Antibody Fv variants against transposable element Tc3 transposase

The target is transposable element Tc3 transposase from Formicidae: MVEQNPQFFHTVCFSDEATFKSNGCVDRHNMHYWSRENPHWMRQIDNQRVWSINVWCGILNGHIIGPHFFDGTLNGATYYNFHENHLSLLLEDVDLHTRGQMWFQQDGAPAHSTRALQILLNQKYPHRWIGRNGPVAWPADLTPLDYFLWGYVKSIVYSEPPTTRDNMIVRITEVLENISSEVLRRAVDHLTHRIHLCRRFQGQNFEYLF

The starting Fv, numbered sequentially along each chain, is: VH: QVQLQESGPGLVKPSETLSLTCTVSGFSVSFQQLHWVRQAPGKGLEWLGVIYNPELTDYNTPFTSRLTISVDTSKNQFSLKLSSVTAADTAVYYCARKGIIDSDHWGQGTLVTVSS VL: EIVLTQSPDFQSVTPKEKVTITCRASQSVRNRVHWYQQKPDQSPKLLIKHGTKLDSGIPSRFSGSGSGTDFTLTINSLEAEDAATYYCQQDDYSPYTFGQGTKLEIK

Here is the predicted structure of the unmutated complex.
Amino acid sequence: MVEQNPQFFHTVCFSDEATFKSNGCVDRHNMHYWSRENPHWMRQIDNQRVWSINVWCGILNGHIIGPHFFDGTLNGATYYNFHENHLSLLLEDVDLHTRGQMWFQQDGAPAHSTRALQILLNQKYPHRWIGRNGPVAWPADLTPLDYFLWGYVKSIVYSEPPTTRDNMIVRITEVLENISSEVLRRAVDHLTHRIHLCRRFQGQNFEYLF
Amino acid sequence: QVQLQESGPGLVKPSETLSLTCTVSGFSVSFQQLHWVRQAPGKGLEWLGVIYNPELTDYNTPFTSRLTISVDTSKNQFSLKLSSVTAADTAVYYCARKGIIDSDHWGQGTLVTVSS
Amino acid sequence: EIVLTQSPDFQSVTPKEKVTITCRASQSVRNRVHWYQQKPDQSPKLLIKHGTKLDSGIPSRFSGSGSGTDFTLTINSLEAEDAATYYCQQDDYSPYTFGQGTKLEIK
Repeated sequence: MVEQNPQFFHTVCFSDEATFKSNGCVDRHNMHYWSRENPHWMRQIDNQRVWSINVWCGILNGHIIGPHFFDGTLNGATYYNFHENHLSLLLEDVDLHTRGQMWFQQDGAPAHSTRALQILLNQKYPHRWIGRNGPVAWPADLTPLDYFLWGYVKSIVYSEPPTTRDNMIVRITEVLENISSEVLRRAVDHLTHRIHLCRRFQGQNFEYLF
Repeated sequence: QVQLQESGPGLVKPSETLSLTCTVSGFSVSFQQLHWVRQAPGKGLEWLGVIYNPELTDYNTPFTSRLTISVDTSKNQFSLKLSSVTAADTAVYYCARKGIIDSDHWGQGTLVTVSS
Repeated sequence: EIVLTQSPDFQSVTPKEKVTITCRASQSVRNRVHWYQQKPDQSPKLLIKHGTKLDSGIPSRFSGSGSGTDFTLTINSLEAEDAATYYCQQDDYSPYTFGQGTKLEIK
């Protein structure tokens, strides 16, 4: 299917989650911030609210689906609730033709592999979903979210030190809104090349070869 | 404290390749919206292209066959190469980082003249 | 390609007057129009992003409005330092494009 129609990938909603933490600031590599003249920054970090954000995104037909921000822990129950109560709302802006043909892709993480979710996915996307115990399996590192989206978002949102959880939600949302449809489509088109390399190496992760 | 500075030859002969480098400080060039824009003398602004990472670029239509934008993370630089130049490519060339959560940052510009 | 057409191309203006510059896109660009100011021999400076949002450090006399295809930059009480060329730019669809520019001069 994939090799016979390269446009197939534009009908797939590739999905993934990422975690953004209050202590994951990349700007802390800057030696100015590590100055000995301000040793209290370590205590200031301890006094800040500690938070993390689990965010879900999809890429479908050159567009971002979401973001969806989970309240609390990402597990089988919260992921099922996302599919049941939130994903359909995120897809309401997608035209009926695209929604009728779309495939849904997820990796084989434990939160994604519950029996309840498999039943739900078989009802929503009969024969049109990709994941563990689904009609098609997919290598974990072989999605546009893995090789483009999350690196891009994290680089930008952590260019400034994190502040509040709500502020980080705003930053993530603004970055996602600024990605052009053409760049998203090119990221998906690059997938054909990565699949060909993956098949030569028997499905092993080969991102290190690039 | 973000700074961008263009560098390269100010004079290029017709049919040769124009090559410019943007040296940045205050941010890493990895996974940023890094743009090249030019302005012919007395004319308006013309977007040339953007690079997001080494494999994801986007170029203005008339330049797709002649333009290459690349990034060198080890030197914290990104660059422009424009092949087969003519007098029409004479312009001030700007590098810029698009600010998504902060303001834009632009280099001061460098004039490149294409002349024999 | 999305063409941005600015109006007027040139305007000579008395200080303290209200100035309006328009930008019309050849098709909808949602809210993805940004306004830049360029003074002679200087780099462009961002004024307004996403049609309506004033950039940090920009005086409140500048404002933007519009969405879709029709956008407006307004300077409510022109000051002498506002003499410059103004550009709209869209980044909703590649290739990203600029308007042709509007030059403002002080009478």

All structures and binding effects here are computed predictions, not measurements.

In the binder, whose residues always carry VH or VL, VH Ile100 rests against the target's Ile156, Val175 and Asn178, and VH Ile101 against Ile156, Val157 and Arg171. Is it true that VH Ile100His with VH Ile101Tyr would leave binding unaffected? No, predicted binding drops. No reliable pose emerges, though two larger, more polar rings may fit this mostly hydrophobic patch poorly.

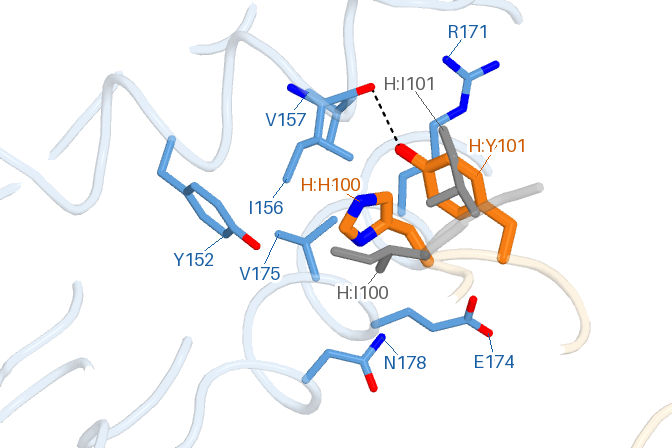
VH Ile100His and VH Ile101Tyr, old side chains gray and new ones orange, are shown near target Ile156, Val157 and Val175 in blue. Throughout, dashed lines are the polar contacts of just the one model drawn; only those that persist from model to model count as bonds in the text.

The backbone of VH Ser30 hydrogen-bonds to Ser155. True or false: VH Ser30Asp with VH Ile100Val would outperform the running best? False, it is predicted to underperform. The candidate cannot be placed with confidence, and either the added charge or the shorter side chain could be responsible.

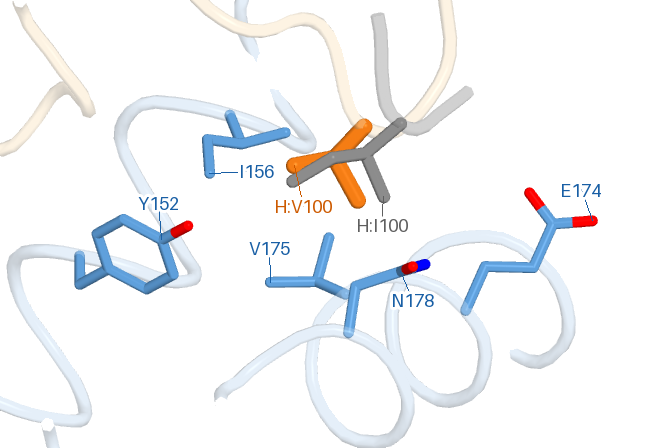
VH Ile100Val is shown with target Ile156, Val175 and Asn178.

Up, down or flat: how does VH Ile100Leu alone, at that same patch, affect binding? Down, by prediction, and again the pose is uncertain. Leucine matches isoleucine in size and hydrophobicity, so shape probably matters here.

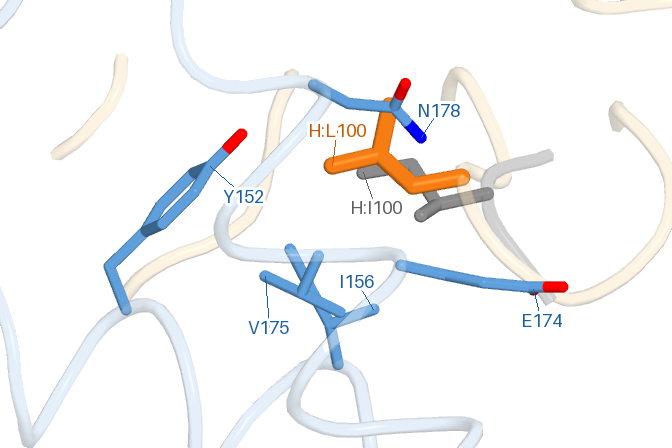
VH Ile100Leu is shown with target Ile156, Val175 and Asn178.

VH Asp58 forms a salt bridge with Arg186 but lies near the like-charged Glu182. VL Arg32 touches Asn178 and hydrogen-bonds to the backbone of Glu177 and Asn178. Would VH Asp58Leu with VL Arg32Leu leave binding unaffected? No, predicted binding rises sharply, and this candidate becomes the running best. VH Leu58 lies against Glu182 and Arg186, VL Leu32 against Asn178, and VL Arg30 gains a hydrogen bond to the Ile179 backbone. Nonpolar contact and relief from repulsion may outweigh the lost polar bonds, though neither change can be credited alone.

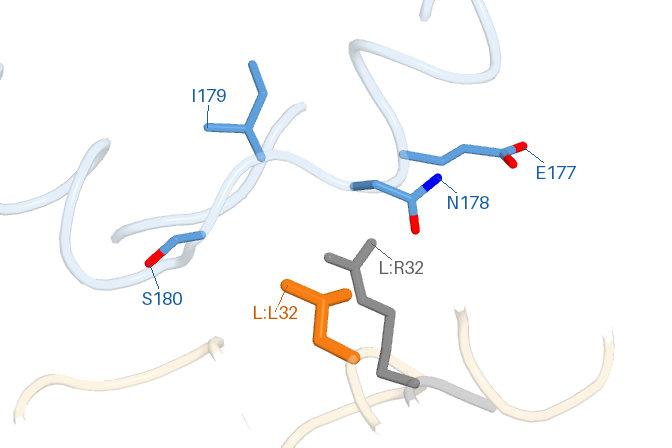
VL Arg32Leu is shown with target Glu177, Asn178 and Ile179.

VH Tyr52 sits on Tyr152 and Val183, VH Thr57 grazes Arg186, and VL Tyr93 meets Ser181. True or false: VH Tyr52Arg, VH Thr57Asn and VL Tyr93Phe together would beat the running best? False, predicted binding is far weaker. VH Asn57 gains a backbone hydrogen bond to Arg186 and VL Phe93 keeps Ser181, but VH Arg52 and VH Leu56 both lose Val183. A charge on this hydrophobic surface is a plausible cause.

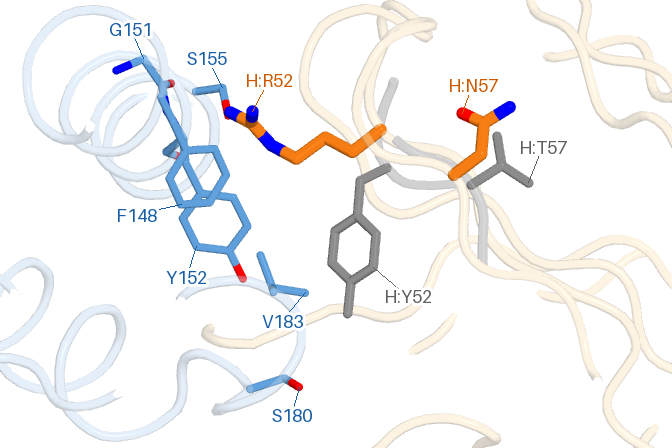
VH Tyr52Arg and VH Thr57Asn are shown with target Phe148, Tyr152 and Val183.

VH Ile100 now contacts Ile156 and Val175. Does VH Ile100Arg send binding up, down or nowhere? Far down, in the prediction. Arginine hydrogen-bonds to the Asn178 backbone but gives up both hydrophobic contacts, apparently a poor trade.

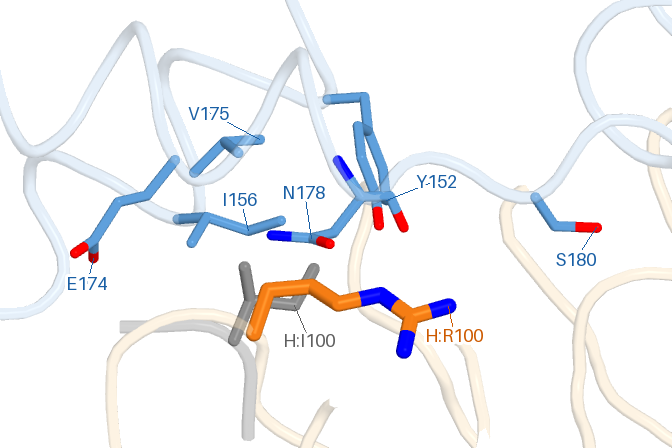
VH Ile100Arg is shown with target Ile156, Val175 and Asn178.

VH Asp102 lies near the like-charged Glu160. VL Asp92 hydrogen-bonds with Ser180, Ser181 and Glu182, beside VL Tyr93 on Ser181. Is it true that VH Asp102Lys, VL Asp92Tyr and VL Tyr93Thr would leave binding unchanged? No, predicted binding falls steeply. VH Lys102 forms a salt bridge with Glu160, but VL Tyr92 only brushes Ser180, and VL Thr93 only Glu182. The lost hydrogen bonds probably cost more than the bridge returns.

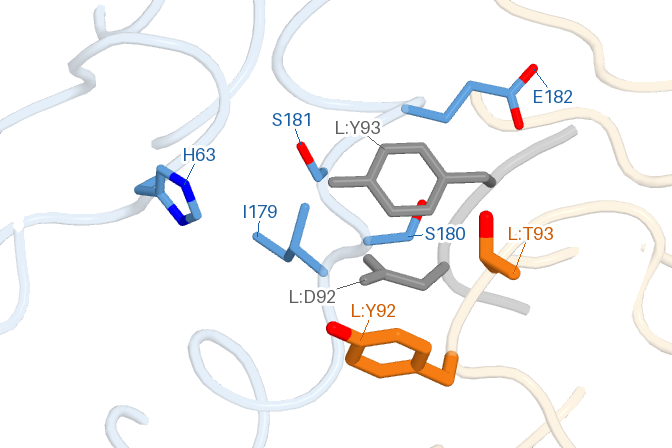
VL Asp92Tyr and VL Tyr93Thr are shown with target Ser180, Ser181 and Glu182.

VL Asn31 skims Glu177 and Asn178, and VL Ser94 touches Glu182, next to the bonds made by VL Asp92. True or false: VL Asn31Thr, VL Asp92Leu and VL Ser94Ala would outperform the running best? False, modelled binding weakens. VL Thr31 has no lasting contact, VL Ala94 still meets Glu182, and VL Leu92 keeps only a backbone bond with Ser181. The thinned hydrogen-bond network is again a likely cause.

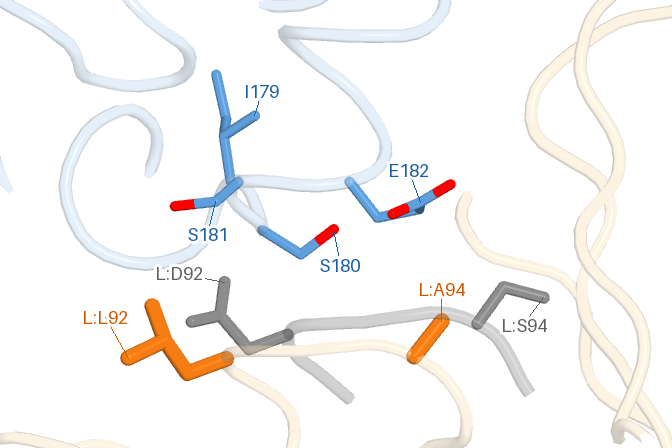
VL Asp92Leu and VL Ser94Ala are shown with target Ser180, Ser181 and Glu182.

VH Ile101 leans on Ile156 and Arg171. Up, down or flat: what does VH Ile101Tyr do by itself? Predicted binding goes down. Tyrosine keeps both contacts, reaches Val157 and Glu174, and hydrogen-bonds to Ser159 and the Ile156 backbone, so the contacts do not explain the loss.

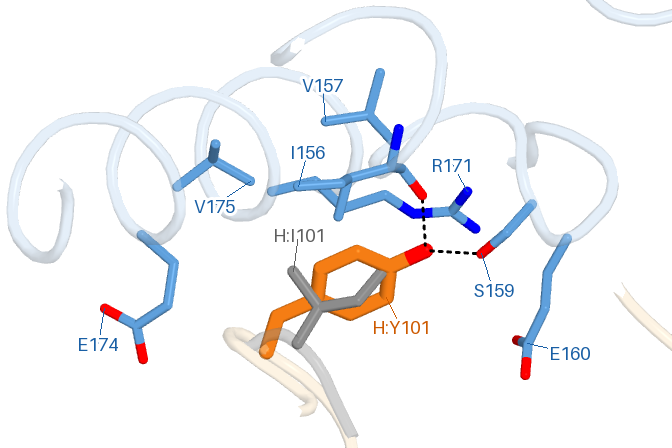
VH Ile101Tyr is shown with target Ile156, Val157, Ser159 and Arg171.

At that same site, would VH Ile101Leu leave binding unaffected? No, predicted binding rises, and the change joins the running best. Leucine holds Ile156 and Arg171 and adds Glu174 and Val175, while VH Asp102 no longer sits close to Glu160. Moving the side chain's branch point seems to give a snugger fit without extra bulk.

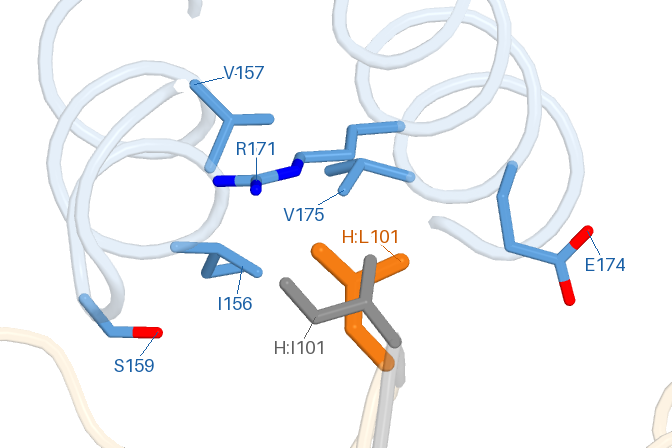
VH Ile101Leu is shown with target Ile156, Arg171, Glu174 and Val175.

VH Leu56 covers Val183 and Arg186, VL Asp91 grazes Ser180, and VL Tyr93 meets Ser181 and Arg185. True or false: VH Leu56Gly, VL Asp91Ala and VL Tyr93Phe would improve on the running best? False, computed binding is much weaker. VL Ala91 still grazes Ser180, VL Phe93 keeps only Ser181, and VH Gly56 makes no stable contact. Removing the leucine side chain may matter most, though the candidate does not isolate it.

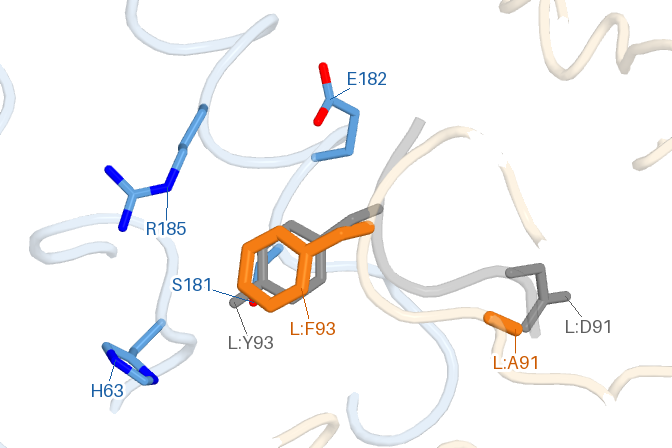
VL Tyr93Phe and VL Asp91Ala are shown with target Ser181, Glu182 and Arg185.

VL Tyr96 hydrogen-bonds to Ser180, near VL Tyr93 on Ser181 and Arg185. Is binding up, down or flat with VL Tyr93Ser and VL Tyr96His? Down, as modelled. VL Ser93 just reaches Glu182, VL His96 has no steady partner, and VL Asp92 and VL Ser94 lose hydrogen bonding. The smaller side chains may support this loop less well.

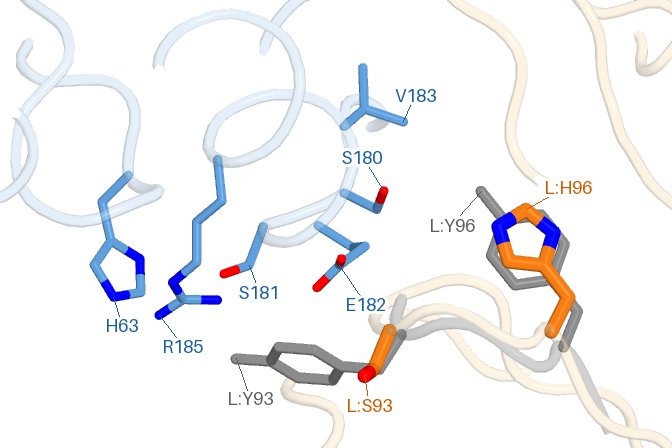
VL Tyr93Ser and VL Tyr96His are shown with target Ser180, Ser181, Glu182 and Arg185.

VH Phe31 rests on Ser155, and VH Tyr52 on Tyr152 and Val183. Is it true that VH Phe31Val with VH Tyr52Val would leave binding unaffected? Yes, predicted binding is essentially unchanged, and the running best stays. Both valines keep those contacts, and VH Val52 adds Phe148, suggesting that nonpolar contact suffices here without a ring.

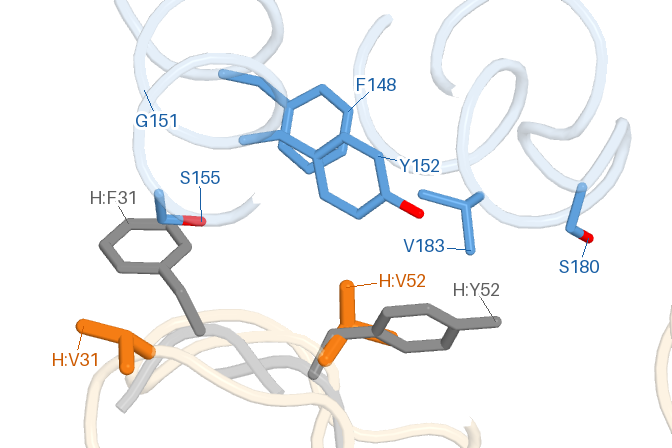
VH Phe31Val and VH Tyr52Val are shown with target Phe148, Tyr152, Ser155 and Val183.

VH Glu55 lightly touches His190, and VL Asp92 bonds with Ser181 and Glu182. True or false: VH Glu55Asp with VL Asp92Glu would outperform the running best? False, the two are predicted to tie, and neither change is kept. VH Asp55 loses its faint contact, while VL Glu92 hydrogen-bonds along Ser180 to Glu182. Either acid appears able to sustain that network.

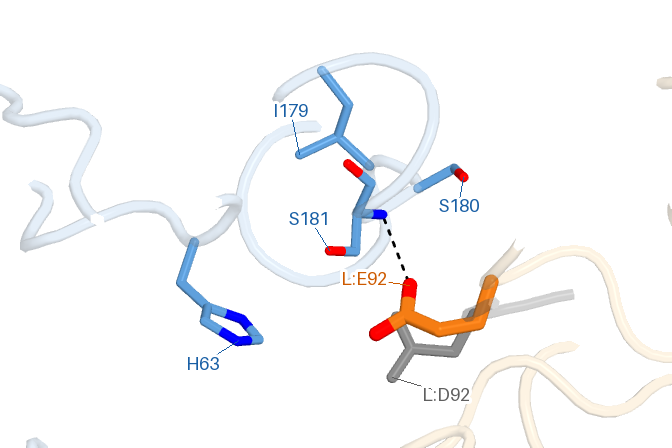
VL Asp92Glu is shown with target Ile179, Ser180 and Ser181.

VH Ile100 contacts Ile156 and Val175, VL Asn31 now has no steady partner, and VL Tyr93 meets Ser181 and Arg185. Up, down or flat: how do VH Ile100Met, VL Asn31Arg and VL Tyr93Phe affect binding? Up, by prediction, and all three are kept. VH Met100 retains both contacts and adds Tyr152 and Asn178. VL Arg31 forms a salt bridge with Glu177 and hydrogen-bonds to Asn178, while VL Phe93 keeps only Ser181. Methionine's flexible, unbranched reach and the new charge pair may both help, but their shares are unknown.

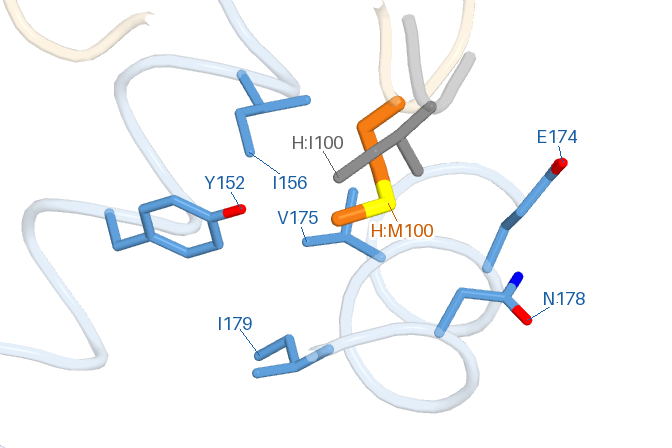
VH Ile100Met is shown with target Tyr152, Ile156, Val175 and Asn178.

This candidate is the overall best, predicted to bind far better than the start. It carries Asp58Leu, Ile100Met and Ile101Leu in VH, and Asn31Arg, Arg32Leu and Tyr93Phe in VL: VH: QVQLQESGPGLVKPSETLSLTCTVSGFSVSFQQLHWVRQAPGKGLEWLGVIYNPELTLYNTPFTSRLTISVDTSKNQFSLKLSSVTAADTAVYYCARKGMLDSDHWGQGTLVTVSS VL: EIVLTQSPDFQSVTPKEKVTITCRASQSVRRLVHWYQQKPDQSPKLLIKHGTKLDSGIPSRFSGSGSGTDFTLTINSLEAEDAATYYCQQDDFSPYTFGQGTKLEIK

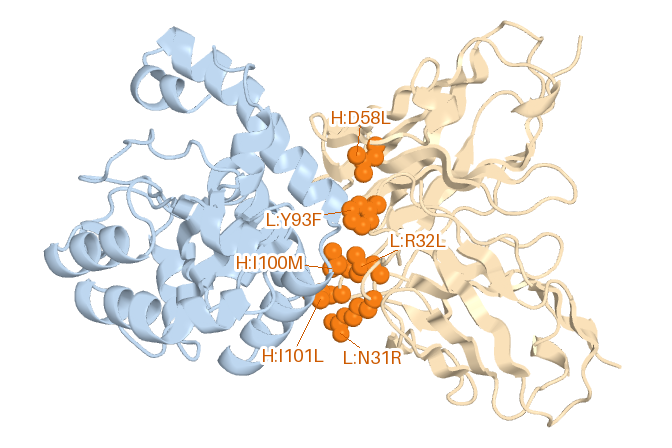
The final complex is shown with the target pale blue, the binder pale orange and the side chains that differ from the start as orange spheres.

So what does this target want? The predictions favor well-fitted nonpolar side chains on the patch around Ile156 and Val175: leucine at VH 101, and methionine or isoleucine at VH 100. Across Tyr152, Val183 and Arg186, they favor tyrosine or valine at VH 52 and leucines at VH 56 and VH 58. The VL side is more polar, with VL Arg31 facing Glu177 beside VL Leu32 on Asn178. An acid at VL 92, an aromatic ring at VL 93 and VL Tyr96 hold the stretch from Ser180 to Glu182. Several of these preferences rest on changes made together.

The predictions disfavor arginine or leucine at VH 100 and tyrosine at VH 101, along with candidates that put a charge at VH 52, strip the side chain from VH 56 or loosen the hydrogen bonds around VL 92 and VL 96.